Target, a DUF4325 domain-containing protein from Nitrospira: MGNVTGDSPQPEFDLECHGDSVRIRLLRPDFIARSEARRLLANLENVREIIVDFRDVRSVGQGFADEVFRVFTTRHPGIVIHPEHASPPVLAMIKHVRPATPPE

Starting design, an 87-residue minibinder: SPKILNRFSLRIAKKILVLNANILFRRYKEKGDATVISKAKEILKGFEEQAKEFPEDFKSEEARKEYLKEIRKFAKKILKKLEAKSQ

This is the structural model for those sequences.
Amino acid sequence: MGNVTGDSPQPEFDLECHGDSVRIRLLRPDFIARSEARRLLANLENVREIIVDFRDVRSVGQGFADEVFRVFTTRHPGIVIHPEHASPPVLAMIKHVRPATPPE
Amino acid sequence: SPKILNRFSLRIAKKILVLNANILFRRYKEKGDATVISKAKEILKGFEEQAKEFPEDFKSEEARKEYLKEIRKFAKKILKKLEAKSQ
């Protein structure tokens, strides 16, 4: 009959840890709310680098992107967050919420 | 939703605890400093705050208490290892 009731829902993300760096693999097609960003960033304040892997992500909401790429980085200026494998619409949302680099 | 709606993964939480422990041990081993224990307690407070912020992520209050009990138990094991290594 297959598995008994012990299966959990698929997690929203998984982590791969490498020294002071962590890769967050997003496992759902959509990440909309700020609360979703807070869940994946919780308790990572001691790392130096966070890589967010968007390969399976179809869309992100403005709240999610803002929390990850602006709010968190402003609160933790010593932590660098890099998106990887972001589709064009996801990358556009990230650029929309990120502050522009000051002119030099 | 599925029958079980626990969005806090104990497996992921343990990975984060080990990650933080390794970072803290490396940084404070070089400086010979005793704040590793206080920093580890701050990490545990972070898990308690997260569980409080998202009570809907737990099936019940009992499930949340059990999650935190397992987190505290695992954190104690890590603290013992850190103390042994810092001797």
């Amino acid at each position: 009959m297959g598995n008994v009731t012990g299966d959990s829902p698929q997690p929203e993300f998984d982590l791969e840890c490498h020294g002071d760096s962590v890769r967050i693999r997003l496992l759902r097609p959509d990440f909309i709310a700020r609360s979703e960003a807070r869940r994946l960033l919780a308790n990572l304040e001691n790392v130096r680098e966070i890589i967010v892997d968007f390969r399976d992500v179809r869309s992100v909401g403005q709240g999610f992107a803002d929390e990850v790429f602006r709010v968190f980085t402003t609160r933790h200026p010593g932590i660098v967050i890099h998106p990887e494998h972001a589709s064009p619409p996801v990358l556009a949302m990230i650029k929309h919420v990120r502050p522009a680099t000051p002119p030099e | 939703s599925p029958k079980i709606l626990n969005r806090f993964s104990l497996r992921i939480a343990k990975k984060i605890l080990v990650l933080n422990a390794n970072i803290l041990f490396r940084r404070y081993k070089e400086k010979g400093d005793a704040t590793v224990i206080s920093k580890a307690k701050e990490i545990l407070k972070g898990f308690e705050e997260q569980a409080k912020e998202f009570p809907e992520d737990f099936k019940s209050e009992e499930a949340r208490k059990e999650y935190l009990k397992e987190i505290r138990k695992f954190a104690k094991k890590i603290l013992k290892k850190l103390e042994a290594k810092s001797q």

The binder's first helix lay along the target strand carrying Phe13, Asp14 and Leu15, reaching the loops around target Asp20 and Asn43 to Arg48. Its second helix and the following loop met target Ala42, Asn43 and the helical residues Ser35, Arg38 and Arg39. Every structure and outcome here was computed, and none was checked by experiment.

Edits always refer to the binder, and the baseline means the best design up to that round.

## Round 1

Under p.Phe47Asp/p.Phe54Tyr/p.Asp57Tyr, predicted affinity moved downward. In helix 2, Asp47 only grazed target Asn43, where the phenyl ring had rested. In the loop, Tyr54 lost contact with target Ser35 and Arg39, and neutral Tyr57 could not keep the Arg39 salt bridge. The pose shifted and binder Glu53 and Glu56 lost their bridges too, suggesting an interdependent patch.

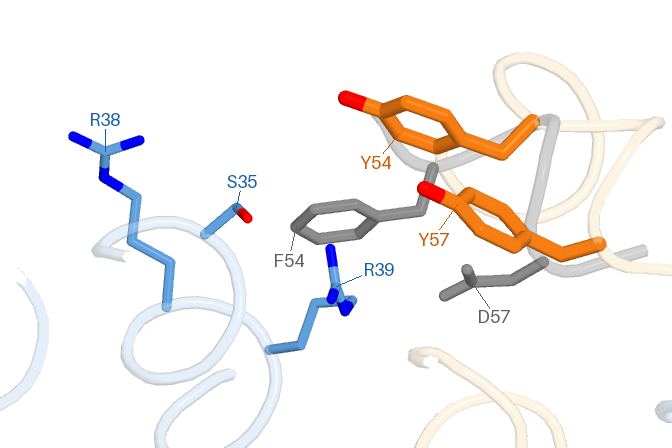
Edits p.Asp57Tyr/p.Phe54Tyr near target Ser35, Arg38 and Arg39, with old side chains gray, new ones orange and target residues blue. These views use one predicted model apiece and draw its polar contacts as dashes; the description keeps to bonds found in a majority of the models.

## Round 2

After p.Arg26Leu/p.Phe47Tyr/p.Phe54Gln, the modelled binder held on more loosely than the baseline. Tyr47 still leaned on target Asn43, but Leu26 in helix 1 gave up the salt bridge to target Asp20, and Gln54 made no lasting contact. The pose moved, again breaking the bridges from binder Glu53 and Glu56.

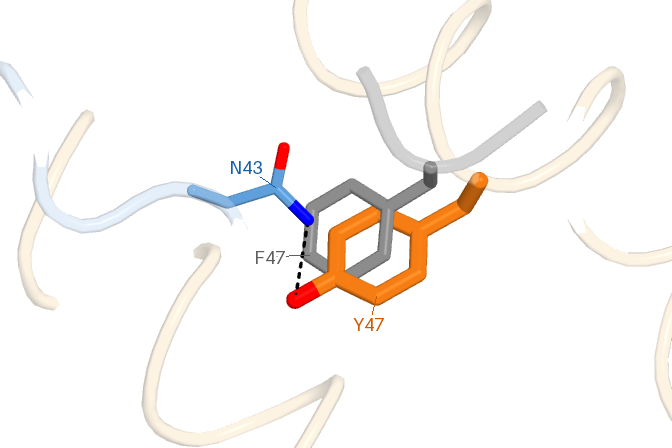
Edit p.Phe47Tyr beside target Asn43.

## Round 3

Predicted affinity after p.Ile16Val/p.Arg26Gln/p.Gln50Tyr was reduced. Ile16 in helix 1 had nestled against target Leu15, Asn43 and Leu44; the shorter valine missed Leu15. Uncharged Gln26 lost target Asp20, while Tyr50 in helix 2 surrendered both a hydrogen bond to the target Arg39 backbone and contact with Ala42.

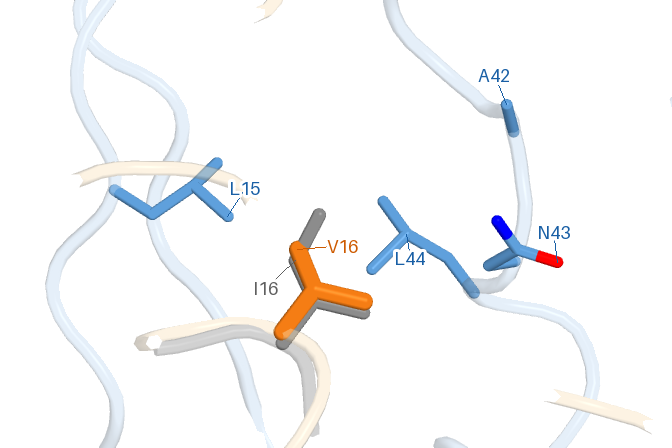
Edit p.Ile16Val among target Leu15, Ala42, Asn43 and Leu44.

## Round 4

The computed binding call for p.Pro2Leu/p.Lys15His/p.Ile43Leu was a loss. Lys15 in helix 1 had bridged to target Asp14 and hydrogen-bonded to the Leu15 backbone. Histidine, shorter and mostly neutral, only brushed them, which probably outweighed Leu43 settling against target Asn43 and new contacts from binder Asn6 and Arg7. Position 2 stayed off the interface.

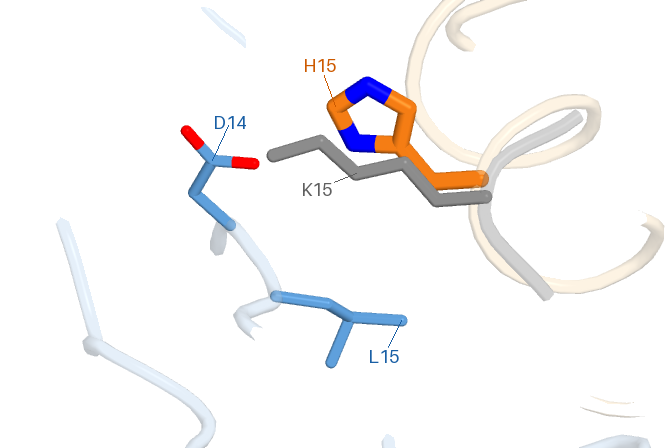
Edit p.Lys15His beside target Asp14 and Leu15.

## Round 5

Under p.Leu19Gln/p.Asp57Ile, modelled affinity fell. Leu19 in helix 1 had covered target Cys17, Val22 and Val47. Glutamine kept Cys17 and hydrogen-bonded to the backbone of target Gly19 and Ser21, but left both valines, plausibly a poor trade on a greasy patch. Ile57 exchanged the target Arg39 bridge for contact with Met1.

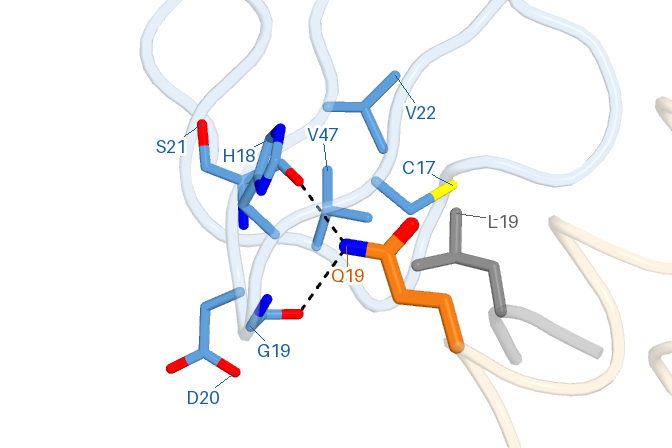
Edit p.Leu19Gln amid target Cys17 to Val22 and Val47.

## Round 6

After p.Leu5Asn/p.Ile16Met/p.Arg26Tyr, the predicted grip was far looser than the baseline's. Flexible Met16 retained only target Leu15, and binder Ile12 slipped off that same leucine. Tyr26 lost the target Asp20 bridge, and Asn5 lost a faint contact with target Pro9. Weakening hydrophobic and charged anchors together may explain the large drop.

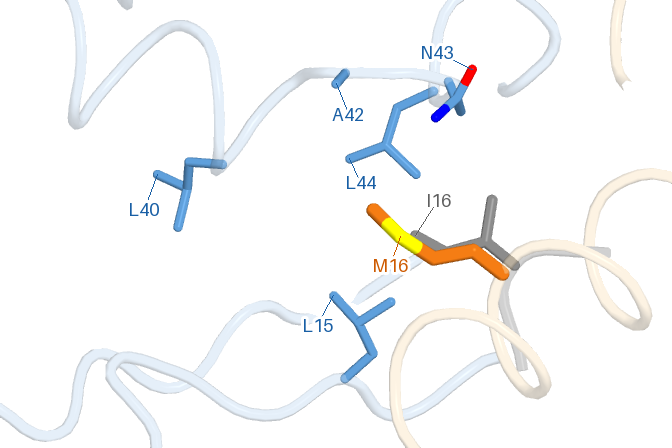
Edit p.Ile16Met near target Leu15, Asn43 and Leu44.

## Round 7

Computed affinity after p.Ile23Val/p.Arg26Val/p.Phe54Ile was sharply reduced. In helix 1, Val23 kept target Asp20 and Asn46 but no longer reached Val47, and Val26 could not pair with Asp20. Ile54 let go of the target helix, the pose shifted, and binder Glu53, Glu56 and Asp57 all lost their salt bridges.

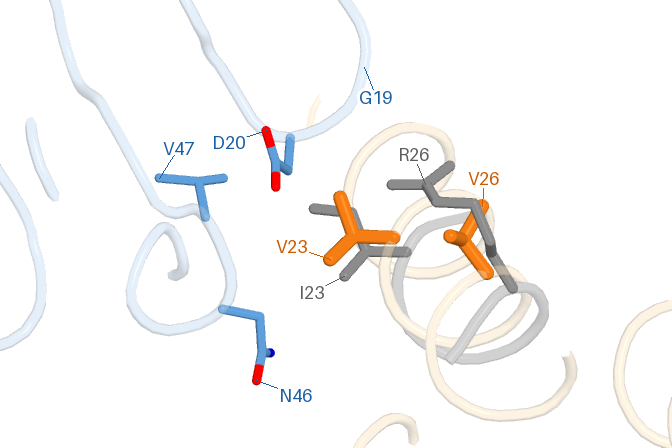
Edits p.Ile23Val/p.Arg26Val near target Gly19, Asp20, Asn46 and Val47.

## Round 8

The predicted call for p.Ile16Phe/p.Asn20Tyr/p.Ile23Val was a heavy loss. The complex could not be modelled reliably, so the new contacts were unknown. Binder Asn20 had hydrogen-bonded to target Asn46 and the Asn43 backbone, and two aromatic rings may have overcrowded this closely fitted stretch of helix 1.

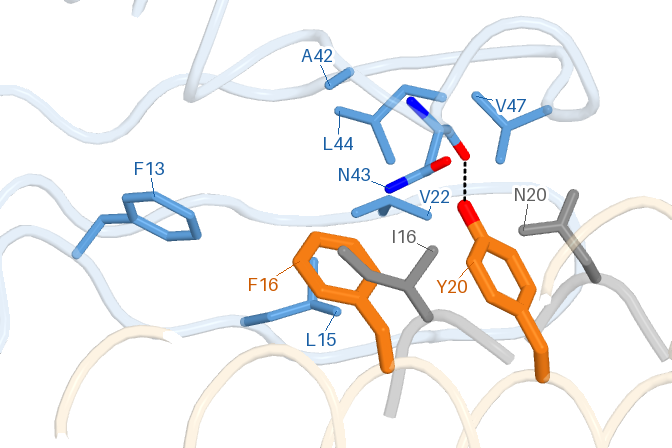
Edits p.Ile16Phe/p.Asn20Tyr near target Leu15, Val22, Asn43, Leu44 and Val47.

## Round 9

Under p.Arg7Val/p.Ile16Ala, predicted affinity declined. Val7 in helix 1 found target Phe13 and Arg39, where arginine had made no stable contact. Ala16, however, scarcely reached target Leu15 and Asn43 and lost Leu44, probably leaving a hydrophobic space underfilled.

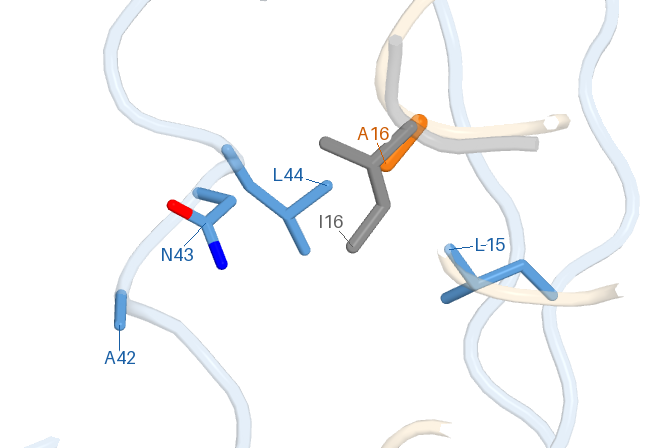
Edit p.Ile16Ala among target Leu15, Ala42, Asn43 and Leu44.

## Round 10

After p.Leu5Arg/p.Lys31Glu/p.Ala34Lys, the binder was predicted to hold on more tightly, and this became the baseline. Arg5 skimmed target Gln10 instead of Pro9, positions 31 and 34 stayed unengaged, and binder Arg26 gained contact with target Gly19. These small changes did not clearly explain the gain.

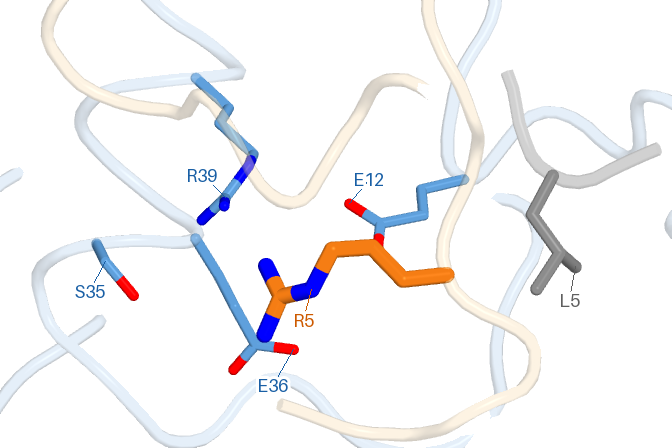
Edit p.Leu5Arg with target Glu12, Ser35, Glu36 and Arg39, the old binder overlaid on the new pose.

## Round 11

Modelled affinity after p.Ile4Asp/p.Arg7Asn/p.Gly46Leu was greatly reduced. Position 4 remained off the target, Asn7 picked up target Glu12 and Arg39, and Leu46 in helix 2 only grazed target Asn43 and Glu45. Binder Glu56 lost its bridge to target Arg39, though that alone hardly explained so large a fall.

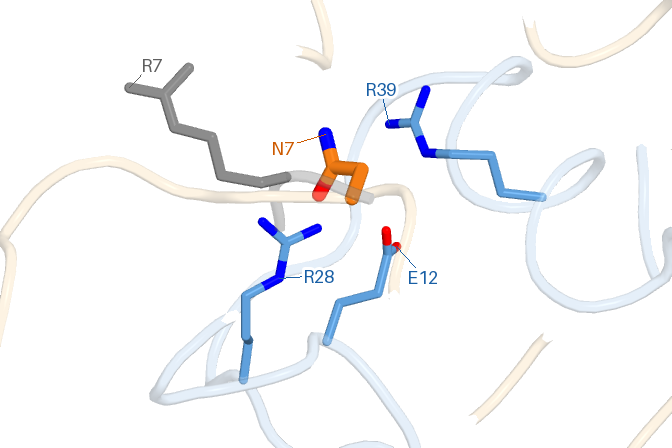
Edit p.Arg7Asn with target Glu12, Arg28 and Arg39, the old binder overlaid on the new pose.

## Round 12

The computed call for p.Ile23Asp/p.Phe54Tyr was a large loss, with no dependable placement of the binder. Ile23 had lain against target Asp20, Asn46 and Val47, so aspartate would have put negative charge beside both an acid and a hydrophobic residue. Tyr54 also altered the ring that had rested on target Arg39, so neither edit could be singled out.

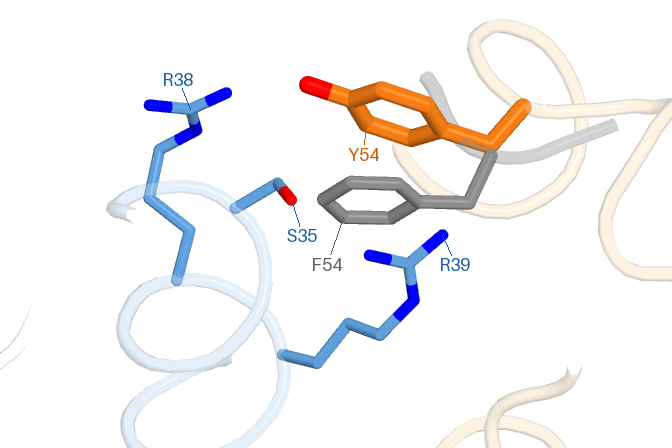
Edit p.Phe54Tyr near target Ser35, Arg38 and Arg39, the variant overlaid on the earlier design's pose.

## Round 13

Under p.Val36Pro/p.Ile43Val/p.Glu49Ala, predicted affinity moved upward, and all three helix 2 edits joined the baseline. Positions 36 and 49 stayed off the interface, and Val43 touched target Asn43 and Asn46 as lightly as isoleucine had. The contacts offered no explanation; an effect on the binder's own helix was possible.

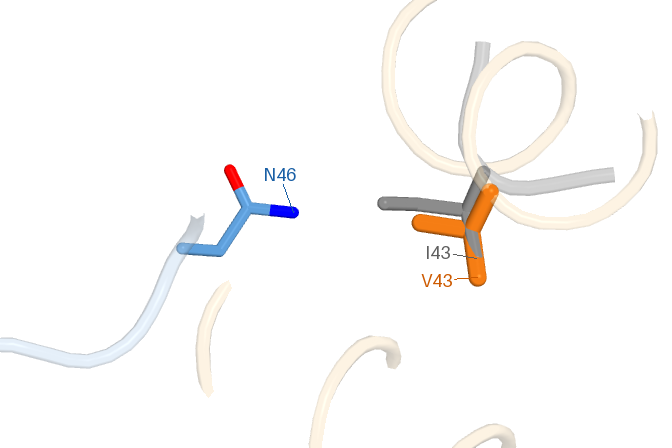
Edit p.Ile43Val beside target Asn46.

## Round 14

After p.Phe8Tyr/p.Ala84Lys, the modelled binder held on about as tightly as the baseline, and neither edit was kept. Unlike the unengaged phenylalanine, Tyr8 in helix 1 met target Phe13 and hydrogen-bonded to the Arg39 backbone, yet this brought no evident net benefit. Position 84 in helix 3 remained out of contact.

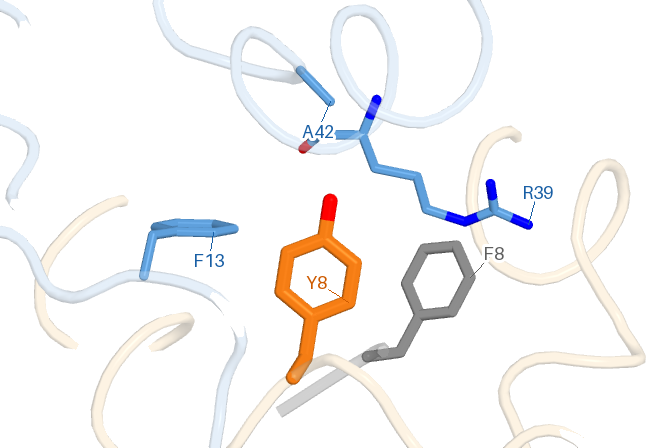
Edit p.Phe8Tyr near target Phe13, Arg39 and Ala42.

## Round 15

Predicted affinity after p.Ile16Leu/p.Gln50Ile/p.Glu53Arg was much reduced. Leu16 kept target Leu15 and Leu44 but lost Asn43. Ile50 stayed against target Ala42 but could not make the hydrogen bond that Gln50 now had with Asn43. Arg53 in helix 2 replaced a salt bridge to target Arg38 with a like-charge encounter, probably repulsive.

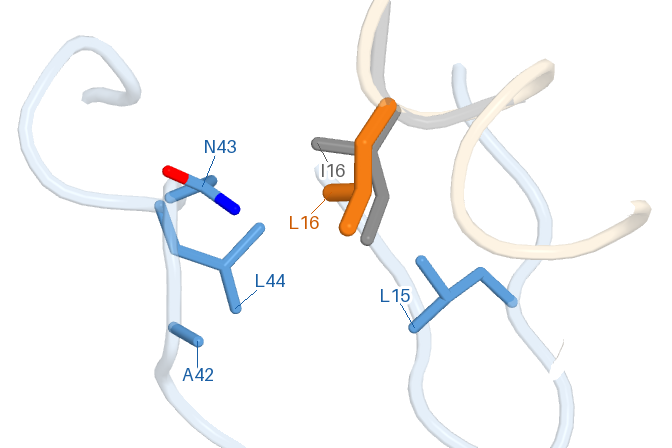
Edit p.Ile16Leu among target Leu15, Ala42, Asn43 and Leu44.

## Round 16

The modelled call for p.Asn20Tyr/p.Gly46Asn/p.Phe47Asn was a severe loss, without a trustworthy pose. All three original residues had faced target Asn43. As in round 8, tyrosine displaced the small amide that linked to target Asn43 and Asn46, which cast suspicion on that edit without isolating it.

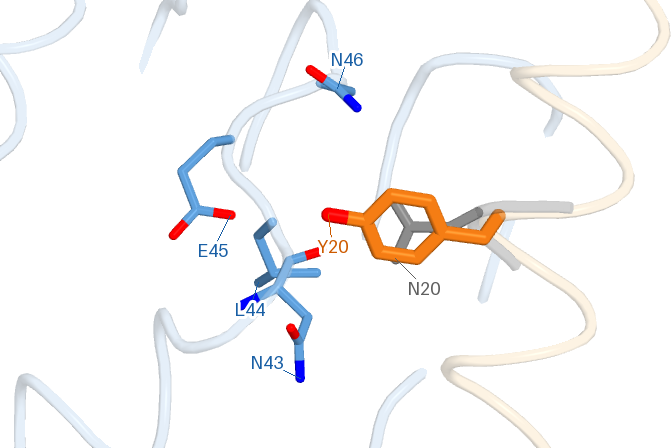
Edit p.Asn20Tyr beside target Asn43, Leu44, Glu45 and Asn46.

## Round 17

Under p.Phe8Tyr/p.Ser9Leu, predicted affinity rose, and both edits were kept. This time Tyr8 lay against target Pro11 and Phe13 and hydrogen-bonded to the backbone of Glu12 and Phe13, while binder Arg5 gained a bridge to target Glu12. Leu9 made no lasting contact. Given round 14, helix-friendly leucine may have helped position the tyrosine, but neither edit was tested alone.

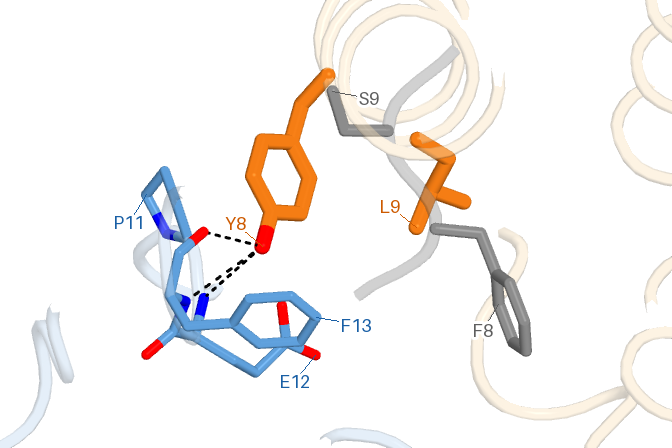
Edits p.Phe8Tyr/p.Ser9Leu near target Pro11, Glu12 and Phe13, the old binder overlaid on the new pose.

## What the predictions favored

The best design combined the edits from rounds 10, 13 and 17, and its predicted binding was far stronger than the starting design's, with a confidently modelled interface.

Final design: SPKIRNRYLLRIAKKILVLNANILFRRYKEEGDKTPISKAKEVLKGFEAQAKEFPEDFKSEEARKEYLKEIRKFAKKILKKLEAKSQ

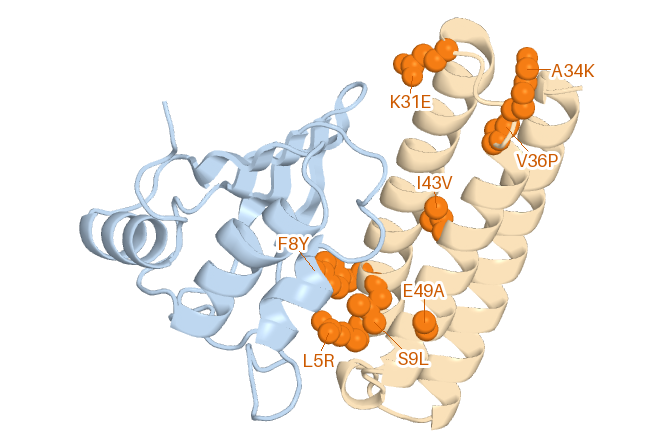
The final complex, target pale blue and binder pale orange, with side chains that differ from the start as orange spheres.

Since edits always came in groups, preferences at single positions were inferences. The predictions favored an aliphatic core of binder Ile12, Ile16, Leu19 and Ile23 over target Phe13, Leu15, Cys17, Val22, Leu44 and Val47. Small, polar Asn20 and Gln50 supplied hydrogen bonds around target Asn43, while Phe47 and Phe54 covered Asn43 and Arg39 respectively.

They also favored matched charges: binder Arg11 and Lys15 at target Asp14, Arg26 at Asp20, Glu53 at Arg38, and Glu56 and Asp57 at Arg39. At the edges, the final model paired binder Arg5 with target Glu12 and Glu31 with Arg48, and placed Tyr8 against target Pro11 to Phe13.

The changes to avoid, by these predictions, were reshaping binder Ile16, adding bulk at 20, making 19 or 23 polar, replacing Phe54, and removing or reversing the paired charges. Every predicted gain left that core intact and came from edits around it.